# A nanobody against a Gemmata lipoprotein, mutation by mutation

Our starting design is a nanobody that rests against the strands and neighbouring loops of a lipoprotein from Gemmata sp. JC673.

Target: MRLRIAFSLALAGALAVAGCGTKGDLAGGQVPVKGKVVGKEGKGVGPLAMRFYPTEPGRSNGTGESAADGTFSAKTSSTVDGLIPGKYKVTLAPLPKPGAAPVPIPAKYADESSSDLIVEVASGKDLTIELK

Starting nanobody: QVQLVESGGGLVQAGGSLRLSCVVSGSTENVIVEGWYRQAPGKQRELVAAIYKGGRLDYVDSVKGRFTISKDNAKKTVYLQMNSLKPEDTADYFCNLILFHPGFIEVWGQGTQVTVSS

This is the structural model for those sequences.
């Protein structure tokens, strides 16, 4: 019993795992995706539904949801957290909330063909999505 | 093309109940939000109840405990059960969907009137 506890104290990665869901079935090398959607004055924007479209072939689309303060995370699927590193085009839609005013989002961000929001997903890199 | 048809509105005495139905025609793949809105004369339209992708429900405070949103996926129908109705619930009630279908699309029904007499 004491030997197990002593070796566990060696930080066998338990403190390095910041999030939940990192142990899902892998399609290859997903990294955690965290960030914030902000308006022109730096104020967080949300809640929003988010889609992430790879700019290069060979990676799956991603999904995300921002909170009212603009903070978000992203997934490859309902069971696979994070995204494979690379560039993504982002589309946004308001998620209405009872008792809250609608979040105004320029219509250009709603479609993959019109959105100009590009982010680069990389290990250890938080994202900022600024709406113009 | 997705269309929404509401029914079940009408005149009811305070304290009474009504159940609104919203029948969805067309593809319901990639629905993200099903919602019931209401608009009283001279007021802004407000979301009173929502079902989000994954099944989470939310309500405006003024209807919590009295209204219940639900859906039947086999019937492609979204419901709003309204109990303990008050005169201040008098409004046009609208069904709304947000869905992903190359881009995000919002669809509205035509509305159904609920009148609660005092």

Every structure and binding effect here is predicted by computer, and none is measured in a laboratory. Numbering runs sequentially along each chain, without an antibody scheme.

Consider first the target loop Pro96–Lys97–Pro98. The binder's framework Leu47 lies along it, while Val33 in CDR1 and Ile98 in CDR3 meet Pro96. From CDR2, Tyr52 hydrogen-bonds to the Pro96 backbone, and Asp58 forms a salt bridge with Lys97.

Two CDR3 rings cover a second patch. Phe100 leans on target Arg51 and Tyr53. Phe104 sits against target Ala49, Arg51, Thr91, Leu92 and Ala93, and shares a backbone hydrogen bond with Ala110. This design is our first baseline.

## p.Phe104Leu

This mutant scores far below the baseline. Phe104 spans five target strand residues, whereas with leucine the binder has no reliable placement. Leucine is hydrophobic too, so the ring's broad, flat shape probably matters.

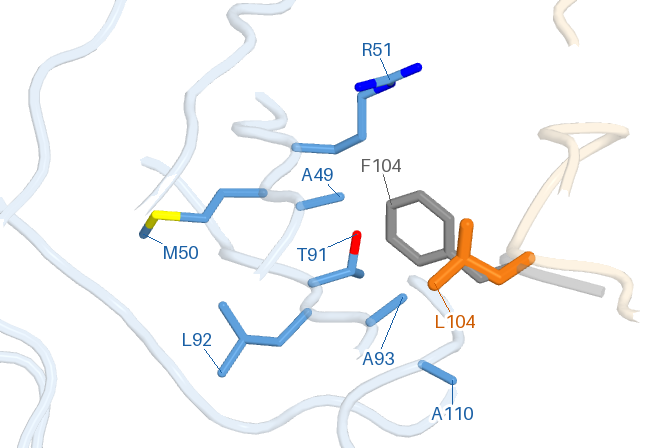
p.Phe104Leu is overlaid on the baseline pose, old side chain gray and new orange, with target residues including Arg51 and Ala93 in blue. These views use one predicted model apiece and draw its polar contacts as dashes; only those that persist from model to model count as bonds in the text.

## p.Tyr52Glu

Predicted affinity is much lower. A shorter, charged side chain replaces the tyrosine, and no convincing pose emerges. A carboxylate cannot donate a hydrogen bond to target Pro96, which may be the trouble.

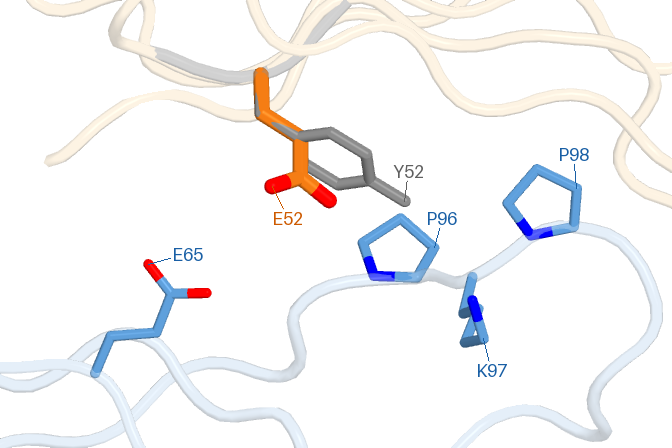
p.Tyr52Glu is overlaid beside target Glu65 and Pro96.

## p.Val33Tyr + p.Arg56His + p.Tyr59Met + p.Phe100His

The modelled interaction gets much weaker. In the baseline, Val33 meets target Pro96 and Phe100 meets target Arg51 and Tyr53, while the other two only graze the surface. The mutant's pose is uncertain, and we cannot single out a cause.

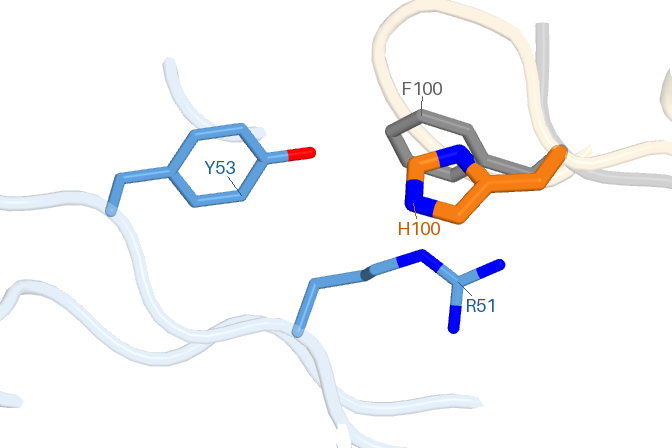
p.Phe100His is overlaid beside target Arg51 and Tyr53.

## p.Asp58Lys + p.Phe100Tyr + p.Pro102Lys + p.Gly103Tyr

Together these are predicted to destabilize the complex severely. The acidic partner of target Lys97 turns positive, and CDR3 gains bulk. Repulsion is plausible, but there is no dependable structure to check.

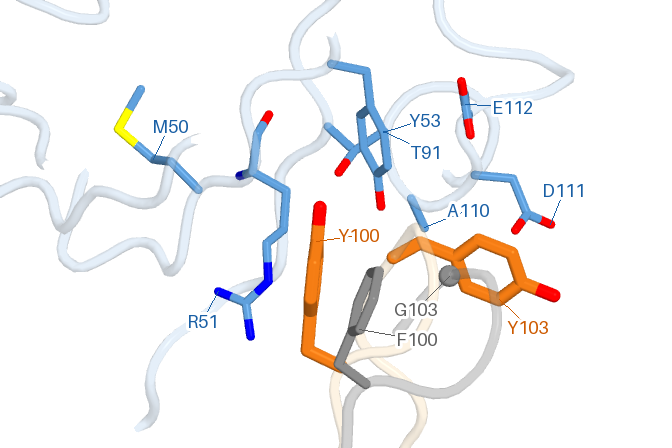
p.Gly103Tyr and p.Phe100Tyr are overlaid near target Arg51, Asp111 and Glu112.

## p.Phe100Tyr + p.Pro102Gly

This pair scores far below the baseline. The ring against target Arg51 gains a hydroxyl, and the proline skimming target Asp111 becomes flexible glycine. With no trustworthy pose, contacts cannot explain the loss.

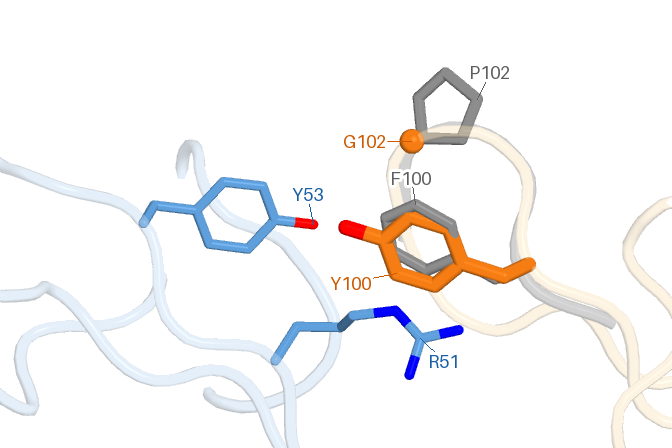
p.Phe100Tyr and p.Pro102Gly are overlaid near target Arg51 and Tyr53.

## p.Tyr52Pro + p.Arg56Lys + p.Asp58Gly + p.Phe104Gly

These mutations are predicted to weaken binding greatly. They remove the hydrogen-bond donor to target Pro96, the charge facing target Lys97 and the ring on the strands. Any of those losses could explain why the binder finds no settled position.

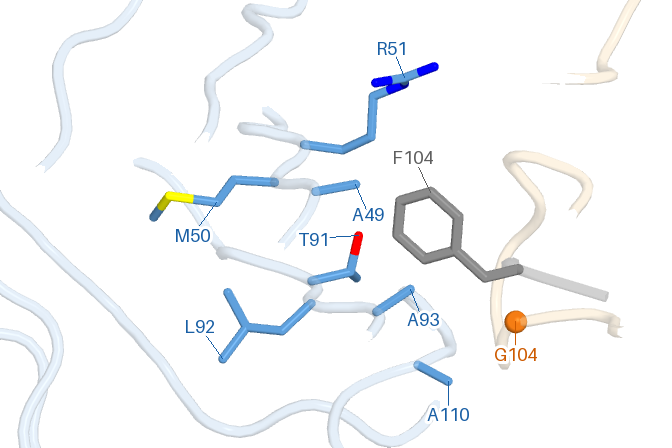
p.Phe104Gly is overlaid against target Ala49, Arg51 and Ala93.

## p.Tyr52Phe

Predicted affinity is far lower. Only the hydroxyl goes, yet the binder can no longer be placed with confidence. This suggests that the hydrogen bond to target Pro96 matters, and that a ring alone is insufficient.

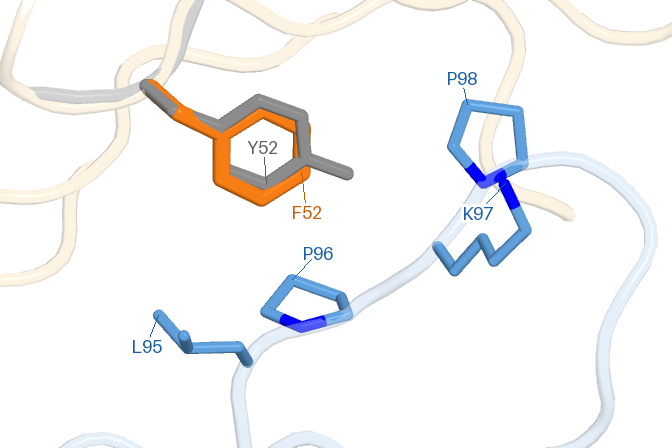
p.Tyr52Phe is overlaid beside target Leu95 through Pro98.

## p.Tyr52Glu + p.Tyr59Glu + p.Phe100Leu + p.Phe104Ile

Here the modelled interaction gets far weaker. Four aromatic rings disappear, including both on target Arg51, and the pose is unresolved. Since p.Tyr52Glu is damaging alone, we learn little about the others.

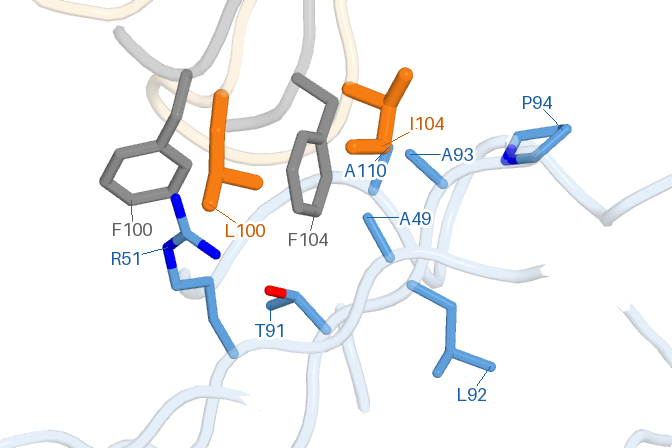
p.Phe104Ile and p.Phe100Leu are overlaid near target Arg51, Thr91 and Ala93.

## p.Tyr59Phe

The mutant scores about level with the baseline, which we keep. Either ring just brushes target Pro98, so this CDR2 hydroxyl seems dispensable, unlike that of Tyr52.

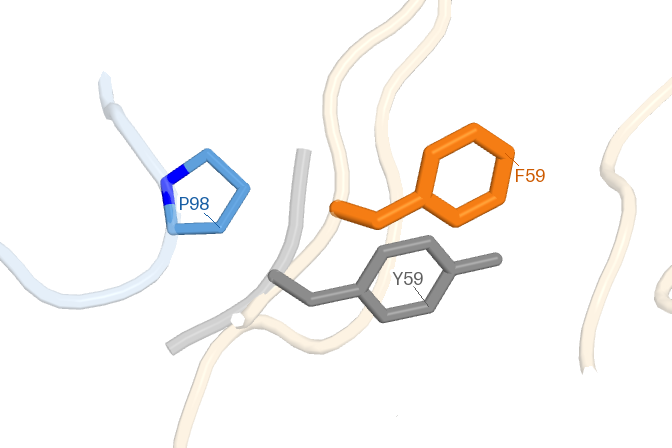
p.Tyr59Phe appears beside target Pro98.

## p.Ile32Val + p.Tyr52Leu + p.Arg56Lys + p.Tyr59Trp

This set is predicted to destabilize the complex sharply. Three of the positions make only glancing contact, but Tyr52 bonds to target Pro96, as a leucine side chain cannot. That is our likeliest suspect, though no clear pose is available.

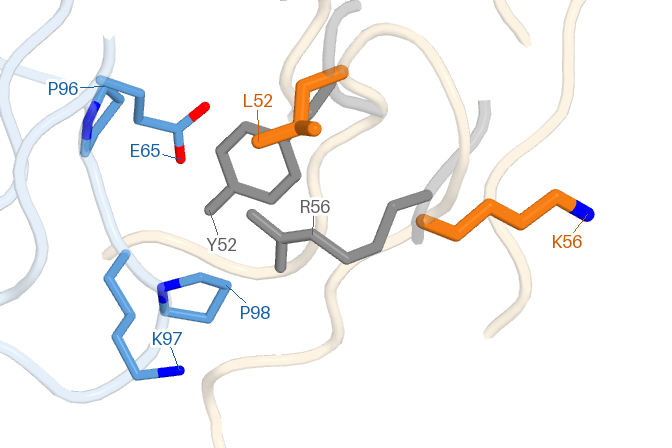
p.Tyr52Leu and p.Arg56Lys are overlaid near target Glu65 and Pro96.

## p.Gly103Lys

Predicted affinity is much higher, and this mutant becomes the baseline. Glycine hardly reaches target Ala110 and Asp111, while lysine rests against Asp111, plausibly helped by their opposite charges.

The pose also shifts. Phe100 gains target Ala49 and Met50, plus a backbone hydrogen bond to Arg51, while Phe104 loses its packing against target Ala49, Thr91 and Leu92. The benefit may therefore involve the whole loop.

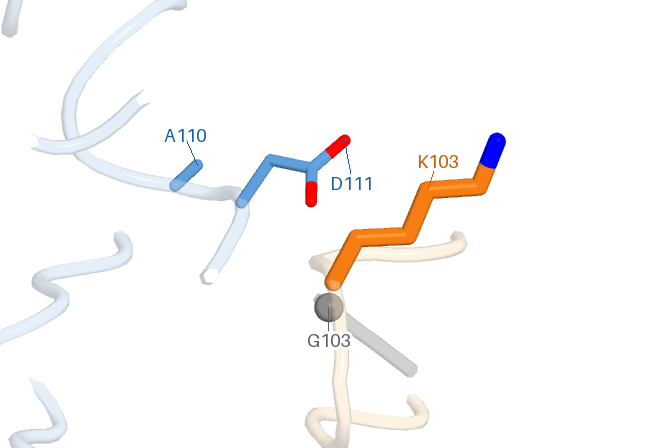
p.Gly103Lys appears beside target Ala110 and Asp111.

## p.Ile98Leu + p.Pro102Gly

The pair scores above the baseline and is carried forward. Leu98 keeps the contact with target Pro96, and Gly102 keeps the backbone hydrogen bond that proline now makes with target Glu112.

The differences lie nearby. Phe100 gives up its newly gained contacts and returns to target Tyr53, while Phe104 picks up target Ala49 and Met50. Glycine may let the loop resettle, but it is not tested alone, and it also belongs to an earlier losing pair.

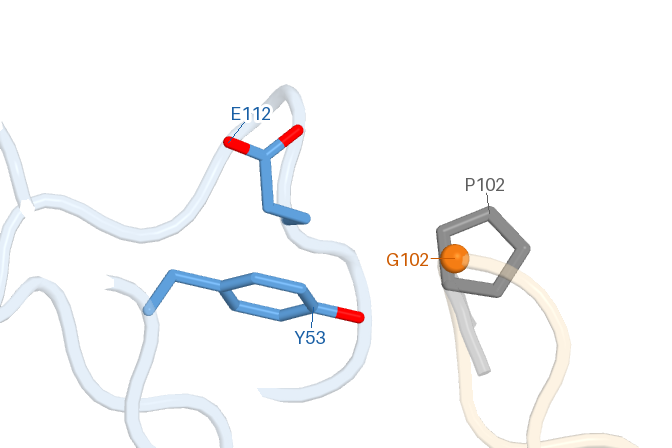
p.Pro102Gly appears with target Tyr53 and Glu112.

## p.Phe100Leu + p.Phe104Leu

Two leucines are predicted to weaken binding markedly. Leu100 holds target Arg51, adding a backbone hydrogen bond, but loses target Tyr53. Leu104 retains only target Ala93 from a wide footprint, again suggesting that this surface needs a ring.

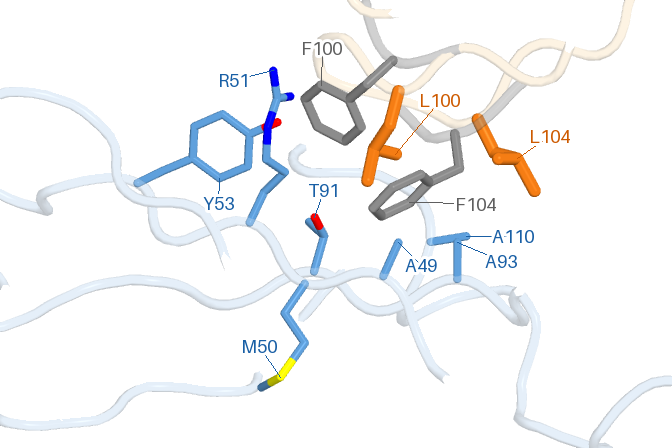
p.Phe104Leu and p.Phe100Leu appear with target Arg51, Tyr53 and Ala93.

## p.Phe100Tyr

On its own, this mutation scores far below the baseline. The binder adopts a different pose, with the ring leaving target Arg51 and Tyr53 for Ala107. In this sequence, the hydroxyl apparently fits the old arrangement poorly.

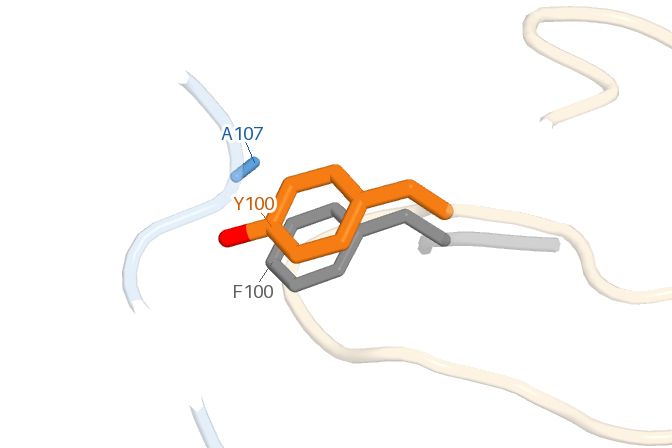
p.Phe100Tyr appears beside target Ala107, with the old binder laid onto the new pose.

## p.Tyr52Phe + p.Asp58Leu + p.Phe100Gly + p.Phe104Met

The modelled interaction gets much weaker. The groups bonding to target Pro96 and Lys97 vanish along with both CDR3 phenylalanines, and no credible pose remains. Both patches probably suffer.

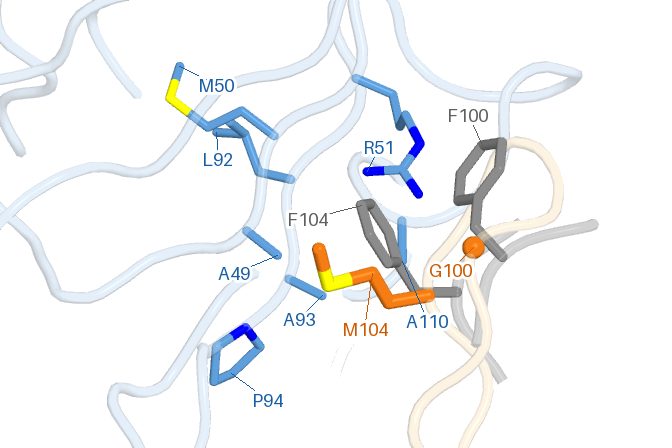
p.Phe104Met and p.Phe100Gly are overlaid near target Met50, Arg51 and Ala93.

## p.Ile32Val + p.Glu34Val + p.Lys53Ala + p.Phe100Tyr

This combination is predicted to strengthen binding, and it becomes the baseline. Tyr100 keeps target Arg51 and trades Tyr53 for Thr91 and Glu112, hydrogen-bonding to both. Binder Ala53 removes a positive charge close to target Arg51, and Val32 only skims that arginine where isoleucine pressed against it. Position 34 has no lasting contact either way, and Leu98 eases off target Pro96.

Notice that the same tyrosine fares badly alone. Perhaps less repulsion and crowding around target Arg51 let it reach its polar partners, but we cannot say which companion mutation matters.

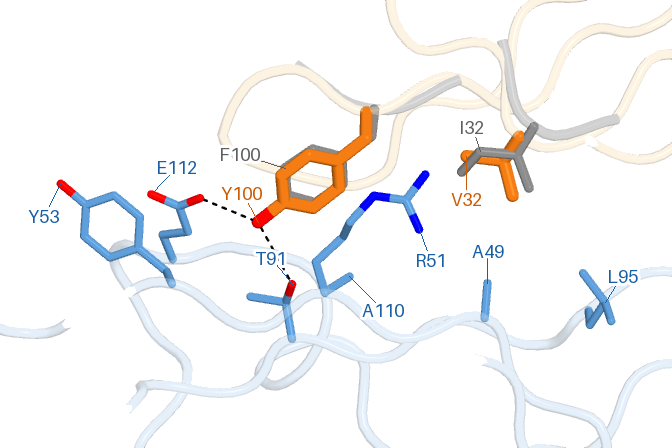
p.Phe100Tyr and p.Ile32Val appear with target Arg51, Thr91 and Glu112.

## p.Val33Leu + p.Tyr52Phe + p.Leu98Gly + p.Tyr100Phe

Predicted affinity is far lower, so the baseline stands. Phe52 touches target Pro47, Glu65 and Leu95 but lacks the Pro96 hydrogen bond. Phe100 spreads over the strands, without tyrosine's bonds to target Thr91 and Glu112. Leu33 settles against target Pro96, while Gly98 loses touch.

As the pose shifts, binder Gly54 gains a backbone hydrogen bond to target Glu65, but the links from Asp58, Gly102 and Lys103 to target Lys97, Glu112 and Asp111 break. The new contacts seemingly cannot repay those polar losses.

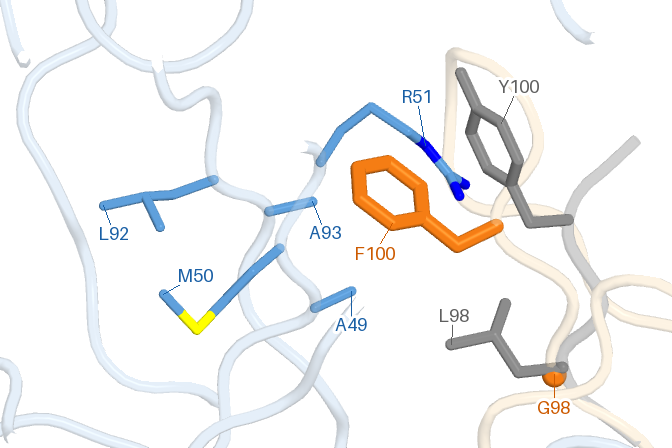
p.Tyr100Phe and p.Leu98Gly appear near target Ala49, Arg51 and Ala93, with the old binder laid onto the new pose.

## p.Ile32Val + p.Glu34Val + p.Lys53Ala + p.Ile98Leu + p.Phe100Tyr + p.Pro102Gly + p.Gly103Lys

These accumulated mutations give the best design overall, which scores far above the start and has a confidently predicted interface.

Final nanobody: QVQLVESGGGLVQAGGSLRLSCVVSGSTENVVVVGWYRQAPGKQRELVAAIYAGGRLDYVDSVKGRFTISKDNAKKTVYLQMNSLKPEDTADYFCNLLLYHGKFIEVWGQGTQVTVSS

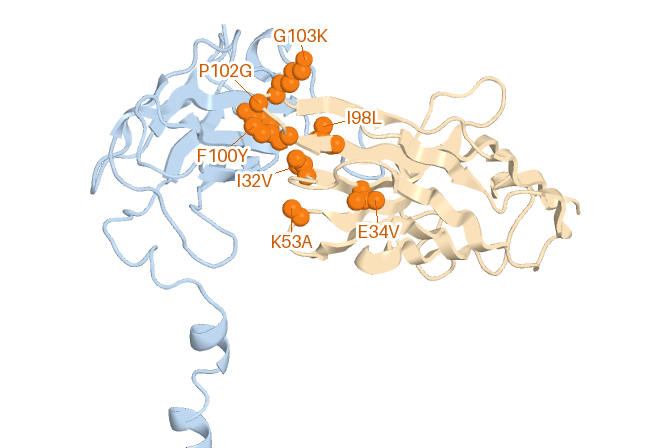
The final complex shows the target in pale blue and the binder in pale orange, with mutated side chains as orange spheres.

So what does this target want? Along its Pro96–Pro98 loop, the predictions favor a binder with Tyr52 donating a hydrogen bond, acidic Asp58 facing target Lys97, and hydrophobic support from framework Leu47 and Val60. Binder Arg56 adds a salt bridge to target Glu65. Of these, only Tyr52 is tested alone.

In CDR3, they favor a broad Phe104 ring on the strands, positive Lys103 beside target Asp111, and a backbone at position 102 that bonds to target Glu112. Position 100 does best as an aromatic residue, with tyrosine favored only alongside the mutations at binder positions 32, 34 and 53.

The predictions argue against removing the Tyr52 hydroxyl, shrinking Phe104 and, more tentatively, placing positive charge beside target Arg51.